Notebook: nanobody mutations tested against a TonB family protein

The target is a TonB family protein from Accumulibacter sp.; the sequence used may be a single domain of it.

Target sequence: MYGGAAAREVDAADSRSGAATPGTAISADDLRQYRVDLAIASRRFKRYPVLARERGWEGRVEVAVTVSAWQPRPQLSLFRSSGHAALDQQAVAMLEQASASTALPAGLKGRDFRLLLPVDFMLDDDR

Starting nanobody, with both chains numbered sequentially: QVQLQESGGGLVQPGGSLRLSCSASGSDSIFNIMGWYRQALGKQRELVANISKDGTTYYIDSVKGRFTISRDNAKNMVYLQMNSLKPEDTAVYFCNAVQRPSGLYWFFIEYWGQGTQVTVSS

Predicted structure:
Amino acid sequence: MYGGAAAREVDAADSRSGAATPGTAISADDLRQYRVDLAIASRRFKRYPVLARERGWEGRVEVAVTVSAWQPRPQLSLFRSSGHAALDQQAVAMLEQASASTALPAGLKGRDFRLLLPVDFMLDDDR
Amino acid sequence: QVQLQESGGGLVQPGGSLRLSCSASGSDSIFNIMGWYRQALGKQRELVANISKDGTTYYIDSVKGRFTISRDNAKNMVYLQMNSLKPEDTAVYFCNAVQRPSGLYWFFIEYWGQGTQVTVSS
């Protein structure tokens, strides 16, 4: 079973409660829940690219999820490369698919923000 | 309440220049990234250039060498100097600011201006 380290404990990376929320209108709890929901939904779309497995490539990709009031869907893009394009492309693609099946909480609709989600590719996790 | 206000748009002939300015109010903190996007009629909004608070810049290929982004952190201003303008630069230009709140490394708030029209026509 594998589903990158990103599926673990995204809330553990937040050292502060929702009281540290930026701006008066954005709920930290909604942000954390959405980020967790995306990470969970992404697990079934994760594929270790064949080239990357053959070459022994591993790494962490950071993917940006950009939510904008002027766009109908969240936009996914590479924030930090693993050093390997194949891993980067898979990470973005899996989260694009996850975003299509993950509802944006009502408190985040019409808002403009960006979340970072890490995706880890580790060959020993395949087994 | 953060508000972004653009200015400096207008009509210019090909080869001409314009300088866009964007003023940010309502924030006590320096924005992590400020930048410019544009949207031509019938097209999706696209990034043009951005600049981090430490001065690191990025430009899309079609504007490199012609456009220069700069910012004044003390005044919460960002500028776009647009030289050698072409008809394909015609668009509404939107100011964008991105801010990371204290304590949340995985989250950024984005703010947008209302846009200013740039028209390059012979």

Structures and effects alike were computed from modelled interfaces; nothing here was measured by experiment.

1. The first candidate carried p.Ile109Leu, in CDR3 of the binder. In the starting design, Ile109 rested against the target's Pro22, a loop residue. The mutation exchanged one aliphatic side chain for another of the same size but different branching. The predicted effect was neutral, and the starting design remained the running best. The model did not place the variant reliably, so its new contacts cannot be described. The similar size and greasiness of the two side chains may explain the small change.

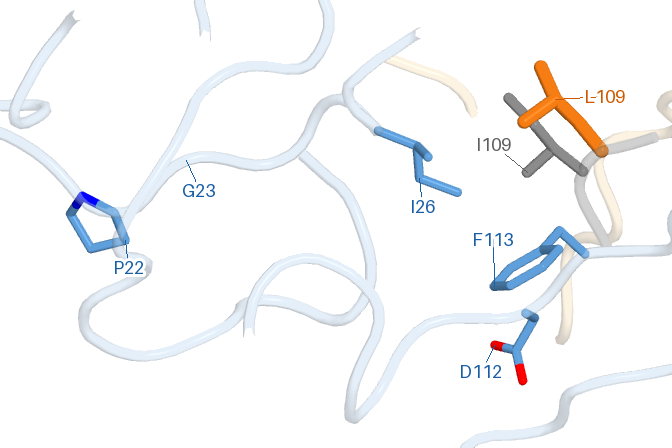
Close-up of p.Ile109Leu, with the old side chain in gray, the new one in orange and target residues Pro22, Gly23, Ile26, Asp112 and Phe113 in blue. The close-ups each come from a single predicted structure, whose polar contacts are dashed; the text goes by what most predictions agree on, which may be fewer bonds.

2. The next candidate carried p.Phe108Val, also in CDR3. Phe108 made a backbone-to-backbone hydrogen bond with the target's Arg114, while its ring lay against Arg114 and Leu116 on a strand. Valine is also hydrophobic, but smaller and not aromatic. The mutation was disfavored by the calculation, and the starting design was kept. No dependable placement was obtained for Val108, so the fate of those contacts is unknown. A plausible reason is that valine is too small to replace the ring's contact surface.

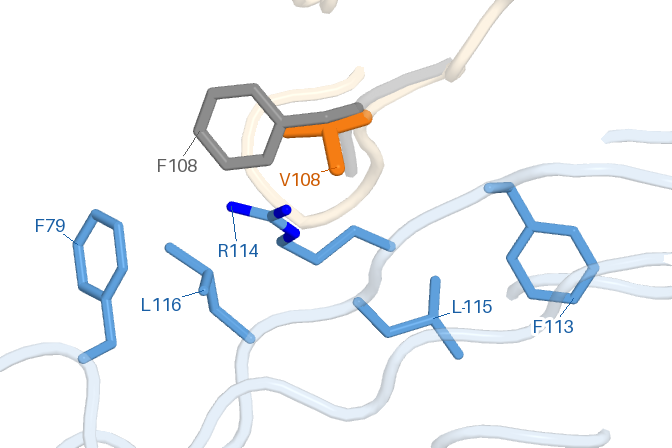
Close-up of p.Phe108Val, laid onto the earlier design's pose, with target residues Phe79, Phe113, Arg114, Leu115 and Leu116.

3. This candidate carried p.Pro101Val, near the start of CDR3. Pro101 touched the target's Pro22. Valine is hydrophobic too, but lacks the ring that ties proline's side chain to its own backbone. The predicted effect was strongly positive, and the Val101 design became the running best. Val101 itself held no lasting contact with the target. The binder's modelled pose shifted, and Phe108 now also reached the target's Phe79. The benefit therefore seems indirect, perhaps because losing proline's rigid ring let the loop settle differently.

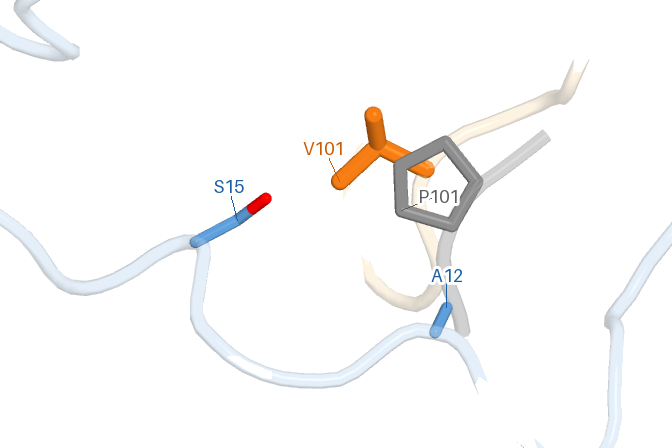
Close-up of p.Pro101Val, with the old binder laid onto the new pose and target residues Ala12 and Ser15.

4. With Val101 in place, p.Phe107Leu was added in CDR3. Phe107 lay against the target's Ile26, Leu31 and Phe113, a hydrophobic group. Leucine keeps the greasy character but is smaller and has no aromatic ring. The calculation favored the mutation, and the running best now carried Val101 and Leu107. Leu107 kept only the contact with Leu31, and the binder's Glu110 no longer touched Phe113. Fewer contacts do not explain a gain; a smaller side chain may simply fit the shifted pose with less crowding.

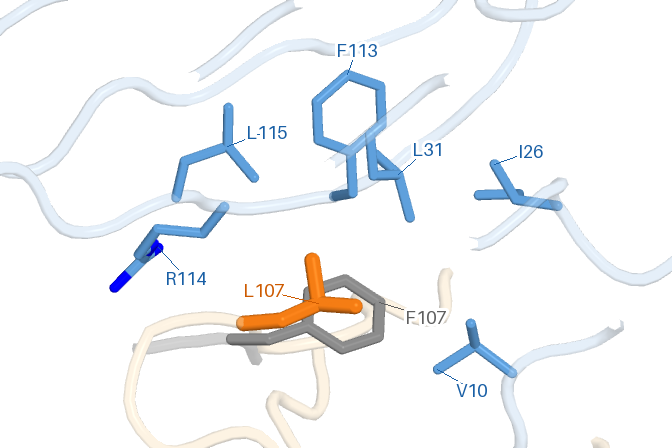
Close-up of p.Phe107Leu, with target residues Val10, Ile26, Leu31, Phe113, Arg114 and Leu115.

5. Position 108 was revisited with p.Phe108Tyr. In the running best, Phe108 touched the target's Phe79, Arg114 and Leu116, and its backbone was hydrogen-bonded to that of Arg114. Tyrosine keeps the ring and adds a hydroxyl group. The mutation was expected to reduce affinity, so Phe108 stayed. The backbone bond and the Leu116 contact survived in the model, but the side chain's contacts with Phe79 and Arg114 were lost. The added polar group probably suits this largely hydrophobic spot less well.

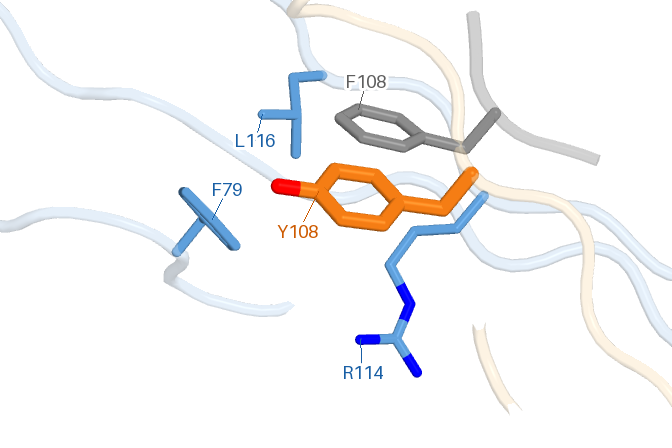
Close-up of p.Phe108Tyr, with target residues Phe79, Arg114 and Leu116.

6. The candidate p.Ser102Pro altered the residue beside Val101 in CDR3. Ser102 touched the target's Ser15. Proline removes the small polar hydroxyl and stiffens the backbone. Its predicted effect was close to nil, and Ser102 was retained. Pro102 made only marginal contact with the target's Ser17 in a shifted pose. One light contact had been traded for another, which fits a position that contributes little.

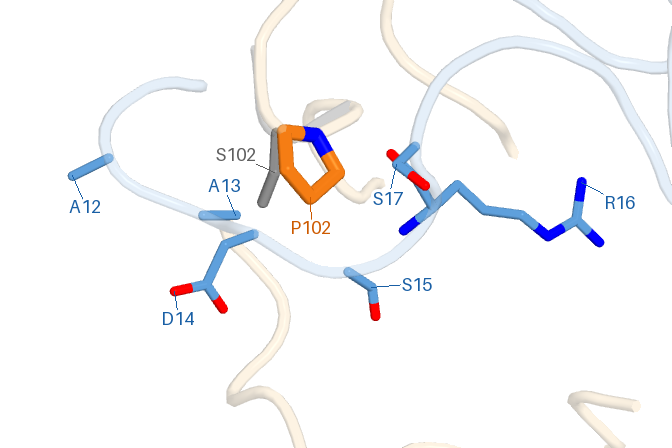
Close-up of p.Ser102Pro, with target residues Ala12, Ala13, Asp14, Ser15, Arg16 and Ser17.

7. Next came p.Gly103Phe, placing a large aromatic side chain where CDR3 had none. Gly103 grazed the target's Arg16. The calculation disfavored this candidate, and the running best was unchanged. Phe103 only brushed the target's Asp11, and the pose moved. A bulky hydrophobic group that finds no substantial partner, here meeting a charged residue, likely brings little in return for its size.

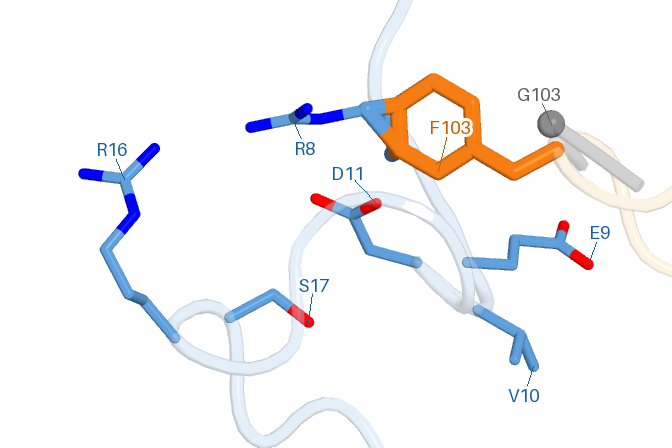
Close-up of p.Gly103Phe, with target residues Arg8, Glu9, Val10, Asp11, Arg16 and Ser17.

8. At position 102, p.Ser102Arg was tried, exchanging a small polar residue for a long, positively charged one. Ser102 still touched the target's Ser15 in the running best. The predicted effect was again neutral, and serine was kept. Arg102 formed no stable contact with the target. The added charge apparently found no partner, consistent with the near-neutral result for proline at this position.

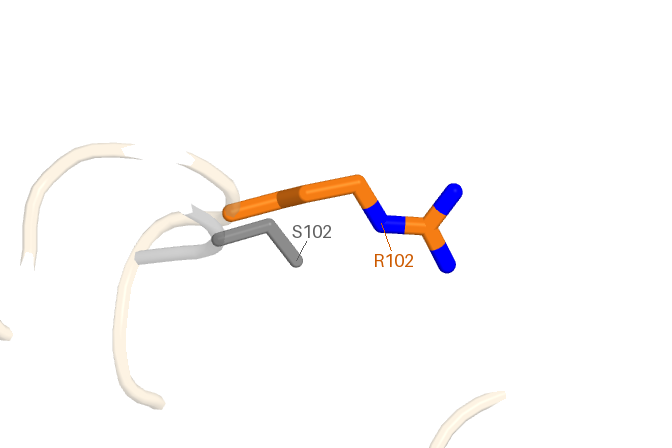
Close-up of p.Ser102Arg, with the old binder laid onto the new pose and no target residue close enough to be drawn.

9. The candidate p.Glu110Leu changed the CDR3 residue whose backbone was hydrogen-bonded to that of the target's Asp112. The Glu110 side chain also touched Asp112 and formed a salt bridge with Arg114. Leucine removes the negative charge and offers a hydrophobic side chain instead. The mutation was expected to enhance affinity, and the running best now carried Val101, Leu107 and Leu110. The backbone bond persisted, and Leu110 touched Asp112, Phe113 and Arg114. The salt bridge was gone, but hydrophobic contact with Phe113 may more than repay it.

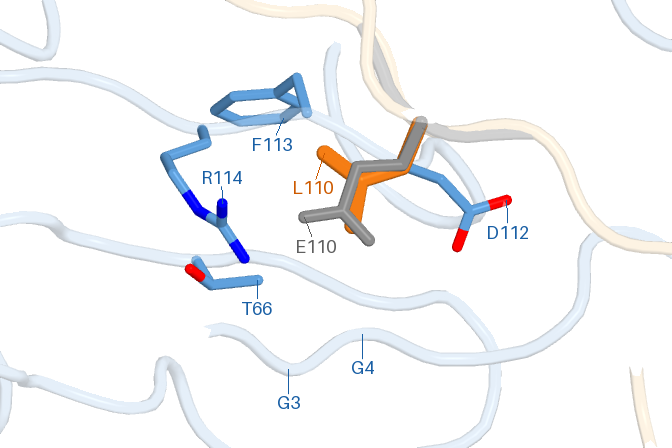
Close-up of p.Glu110Leu, with the old binder laid onto the new pose and target residues Gly3, Gly4, Thr66, Asp112, Phe113 and Arg114.

10. Attention moved to CDR2 with p.Thr57Ala, which trims away a hydroxyl and a methyl group. Thr57 had no lasting contact with the target. The calculation found no meaningful change, so threonine stayed. Ala57 did not touch the target steadily either, although the modelled pose shifted. A residue away from the interface would be expected to matter little.

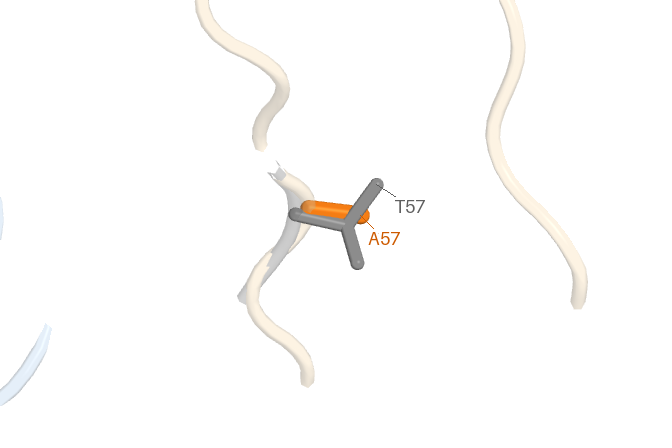
Close-up of p.Thr57Ala, with the old binder laid onto the new pose and no target residue close enough to be drawn.

11. Also in CDR2, p.Asn50Val replaced a polar side chain with a hydrophobic one. Asn50 made only a faint contact with the target's Tyr2. Predicted affinity was essentially unchanged, and Asn50 was kept. Val50 held no lasting contact in the shifted pose. The lost contact was so slight that its absence may cost almost nothing.

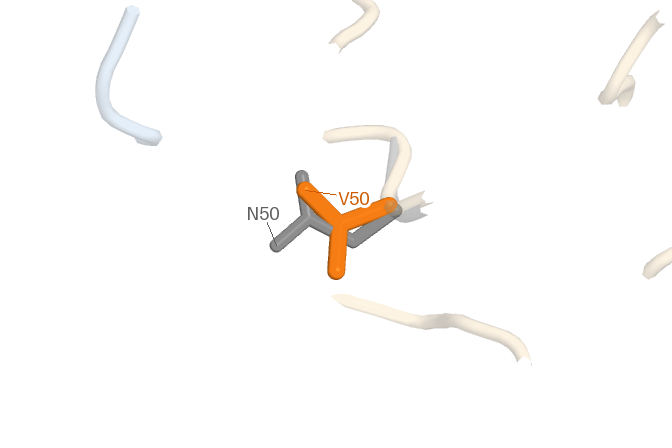
Close-up of p.Asn50Val, with the old binder laid onto the new pose and no target residue close enough to be drawn.

12. The candidate p.Trp106Val replaced a large aromatic residue of CDR3 with a small aliphatic one. Trp106 covered the target's Leu31, Arg32, Arg35 and Leu115, and its backbone was hydrogen-bonded to that of Leu116. The predicted effect was strongly negative, and Trp106 stayed. Val106 kept the backbone bond and touched only Arg35 and Leu116. Leu107 gained contacts with Arg32 and Leu115, and Ile109 with Ile26, but Phe108 lost Phe79. These gains apparently could not replace the tryptophan's broad surface.

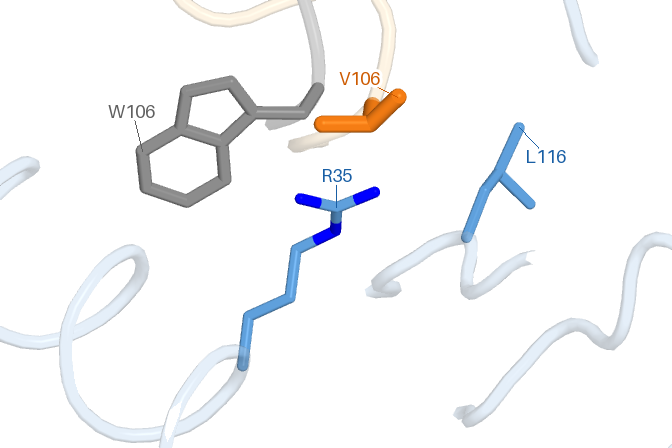
Close-up of p.Trp106Val, with the old binder laid onto the new pose and target residues Arg35 and Leu116.

13. Position 108 was tested again with p.Phe108Trp, a larger aromatic side chain. Phe108 touched the target's Phe79, Arg114 and Leu116 and kept its backbone bond to Arg114. The calculation disfavored the mutation, leaving phenylalanine in the running best. Trp108 preserved every one of those contacts and added Gly4, so the contacts do not account for the loss. The extra bulk may have forced a less comfortable fit as the pose shifted.

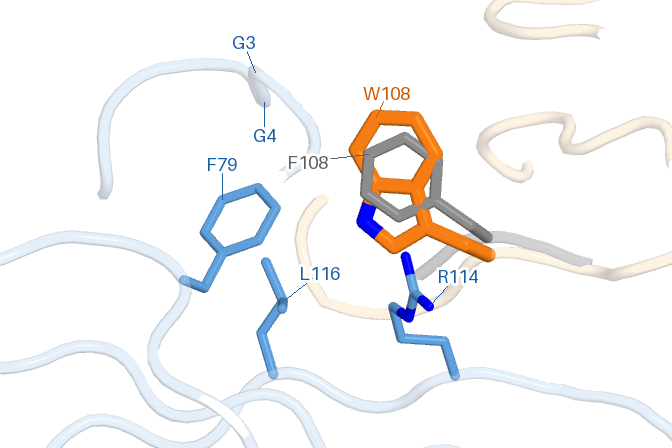
Close-up of p.Phe108Trp, with the old binder laid onto the new pose and target residues Gly3, Gly4, Phe79, Arg114 and Leu116.

14. A second CDR2 replacement at position 50, p.Asn50Gln, kept the amide group but lengthened the side chain. Asn50 had only its faint contact with the target's Tyr2. No clear change in affinity was predicted, and asparagine remained. Gln50 made no steady contact with the target. As with valine, little seems to depend on this side chain.

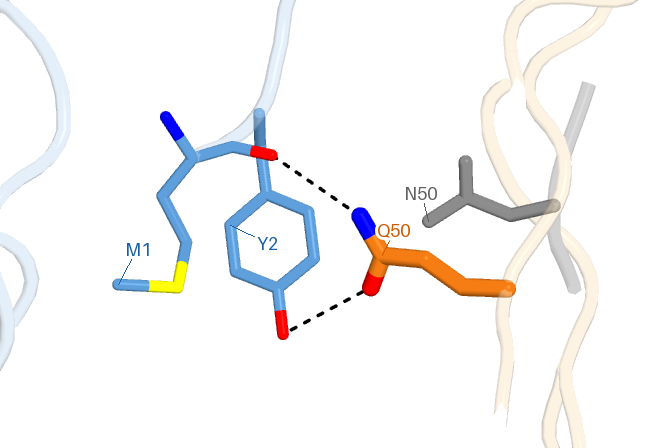
Close-up of p.Asn50Gln, with target residues Met1 and Tyr2.

15. At position 106, p.Trp106Asp exchanged the aromatic side chain for a small, negatively charged one. Trp106 still covered the target's Leu31, Arg32, Arg35 and Leu115, with its backbone bonded to Leu116. A large loss of affinity was predicted, and the running best stood. Asp106 formed a salt bridge with Arg35, touched Leu116 and kept the backbone bond, but it also sat near the like-charged Glu62. Ile109 gained Ile26, while Phe108 lost Phe79. One salt bridge probably cannot replace such a wide hydrophobic contact.

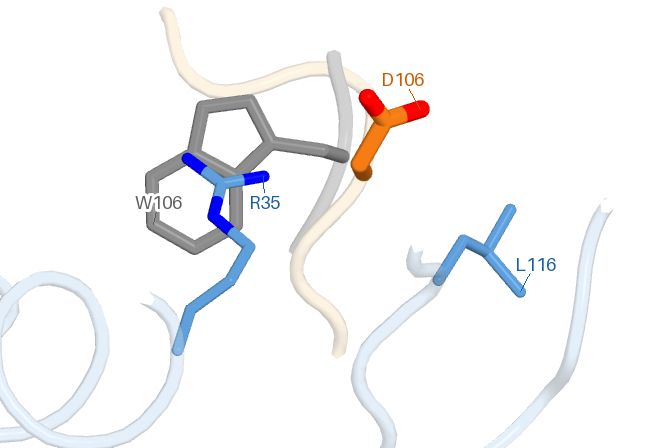
Close-up of p.Trp106Asp, with the old binder laid onto the new pose and target residues Arg35 and Leu116.

16. The candidate p.Trp106Tyr kept an aromatic ring at position 106, but a smaller one bearing a hydroxyl. The tryptophan's contacts were those with the target's Leu31, Arg32, Arg35 and Leu115, plus the backbone bond to Leu116. The predicted effect was negative, though less severe than with valine or aspartate. Trp106 was kept. Tyr106 held Arg35, Leu115 and the backbone bond and touched Leu116, but lost Leu31 and Arg32. Its smaller ring probably covers less of the site.

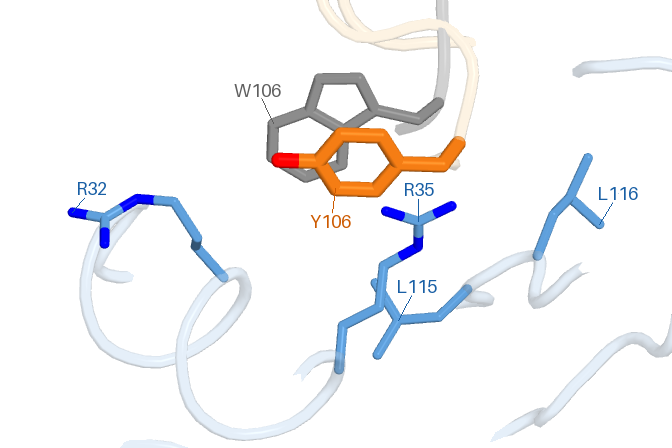
Close-up of p.Trp106Tyr, with the old binder laid onto the new pose and target residues Arg32, Arg35, Leu115 and Leu116.

17. Next door in CDR3, p.Tyr105Phe removed a single hydroxyl group. Tyr105 lightly touched the target's Arg35 and Leu116. The calculation rated the two versions as about equal, and tyrosine stayed. Phe105 made the same light contacts, despite a shift in pose. The hydroxyl therefore seems to add little here.

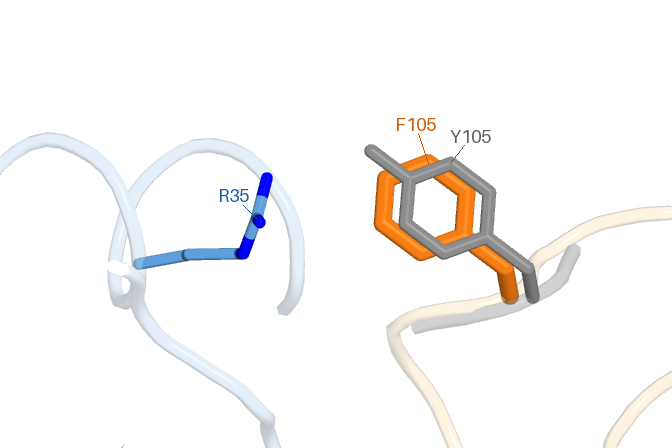
Close-up of p.Tyr105Phe, with the old binder laid onto the new pose and target residue Arg35.

18. The candidate p.Leu107Ile moved the branch point of the side chain closer to the backbone without changing its size. Leu107 rested on the target's Leu31. The mutation was expected to reduce affinity, and Leu107 was retained. Ile107 kept Leu31 and added Leu115, so the contacts do not explain the result. The difference may lie in the shape of the side chain.

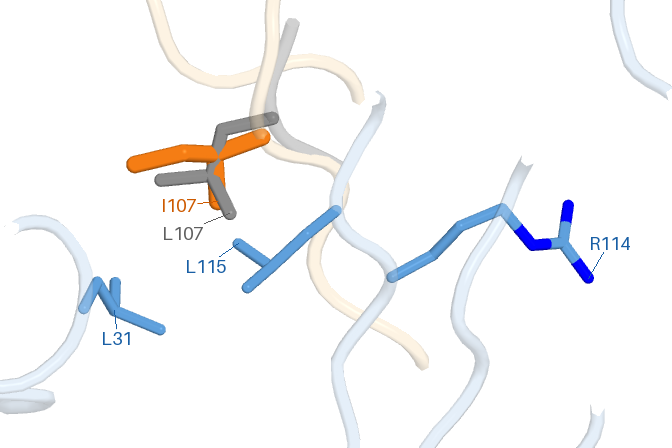
Close-up of p.Leu107Ile, with the old binder laid onto the new pose and target residues Leu31, Arg114 and Leu115.

The overall best was the candidate from trial 9, p.Pro101Val + p.Phe107Leu + p.Glu110Leu, with a predicted affinity far better than that of the starting design.

Final nanobody: QVQLQESGGGLVQPGGSLRLSCSASGSDSIFNIMGWYRQALGKQRELVANISKDGTTYYIDSVKGRFTISRDNAKNMVYLQMNSLKPEDTAVYFCNAVQRVSGLYWLFILYWGQGTQVTVSS

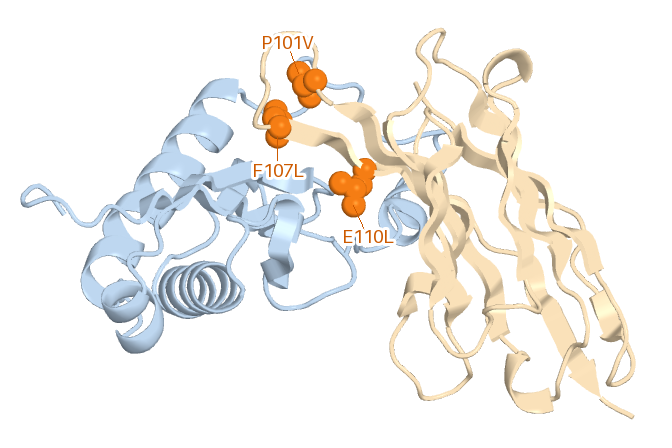
The whole final complex, with the target in pale blue, the binder in pale orange and the side chains that differ from the start as orange spheres.

What this target wants from a binder, as far as the predictions go, is a hydrophobic CDR3 lying along the strand residues Phe113 to Leu116. The backbones of binder residues 106, 108 and 110 bond to those of target residues Leu116, Arg114 and Asp112.

The predictions favor tryptophan at 106, where its broad surface covers Leu31, Arg32, Arg35 and Leu115; tyrosine, valine and aspartate all fared worse. Position 108 favors phenylalanine over tyrosine, tryptophan and valine, so both size and polarity seem to matter. Leucine did better than phenylalanine or isoleucine at 107, and better than glutamate at 110. At 101, valine was strongly preferred to proline, though without a lasting contact of its own.

Around this core, the side chains of Tyr37 and Trp112 hydrogen-bond to the target's backbone near its start, at Tyr2, Gly3 and Ala5. Ile33 rests on Tyr2, while Arg45 and Trp112 cover Trp70. These four were never varied, so their importance is only inferred.

The predictions advise against shrinking or charging position 106, adding a hydroxyl or extra bulk at 108, or placing a large aromatic at 103. The changes tried at 50, 57, 102, 105 and 109 made little difference, so those positions offer freedom rather than obvious gains.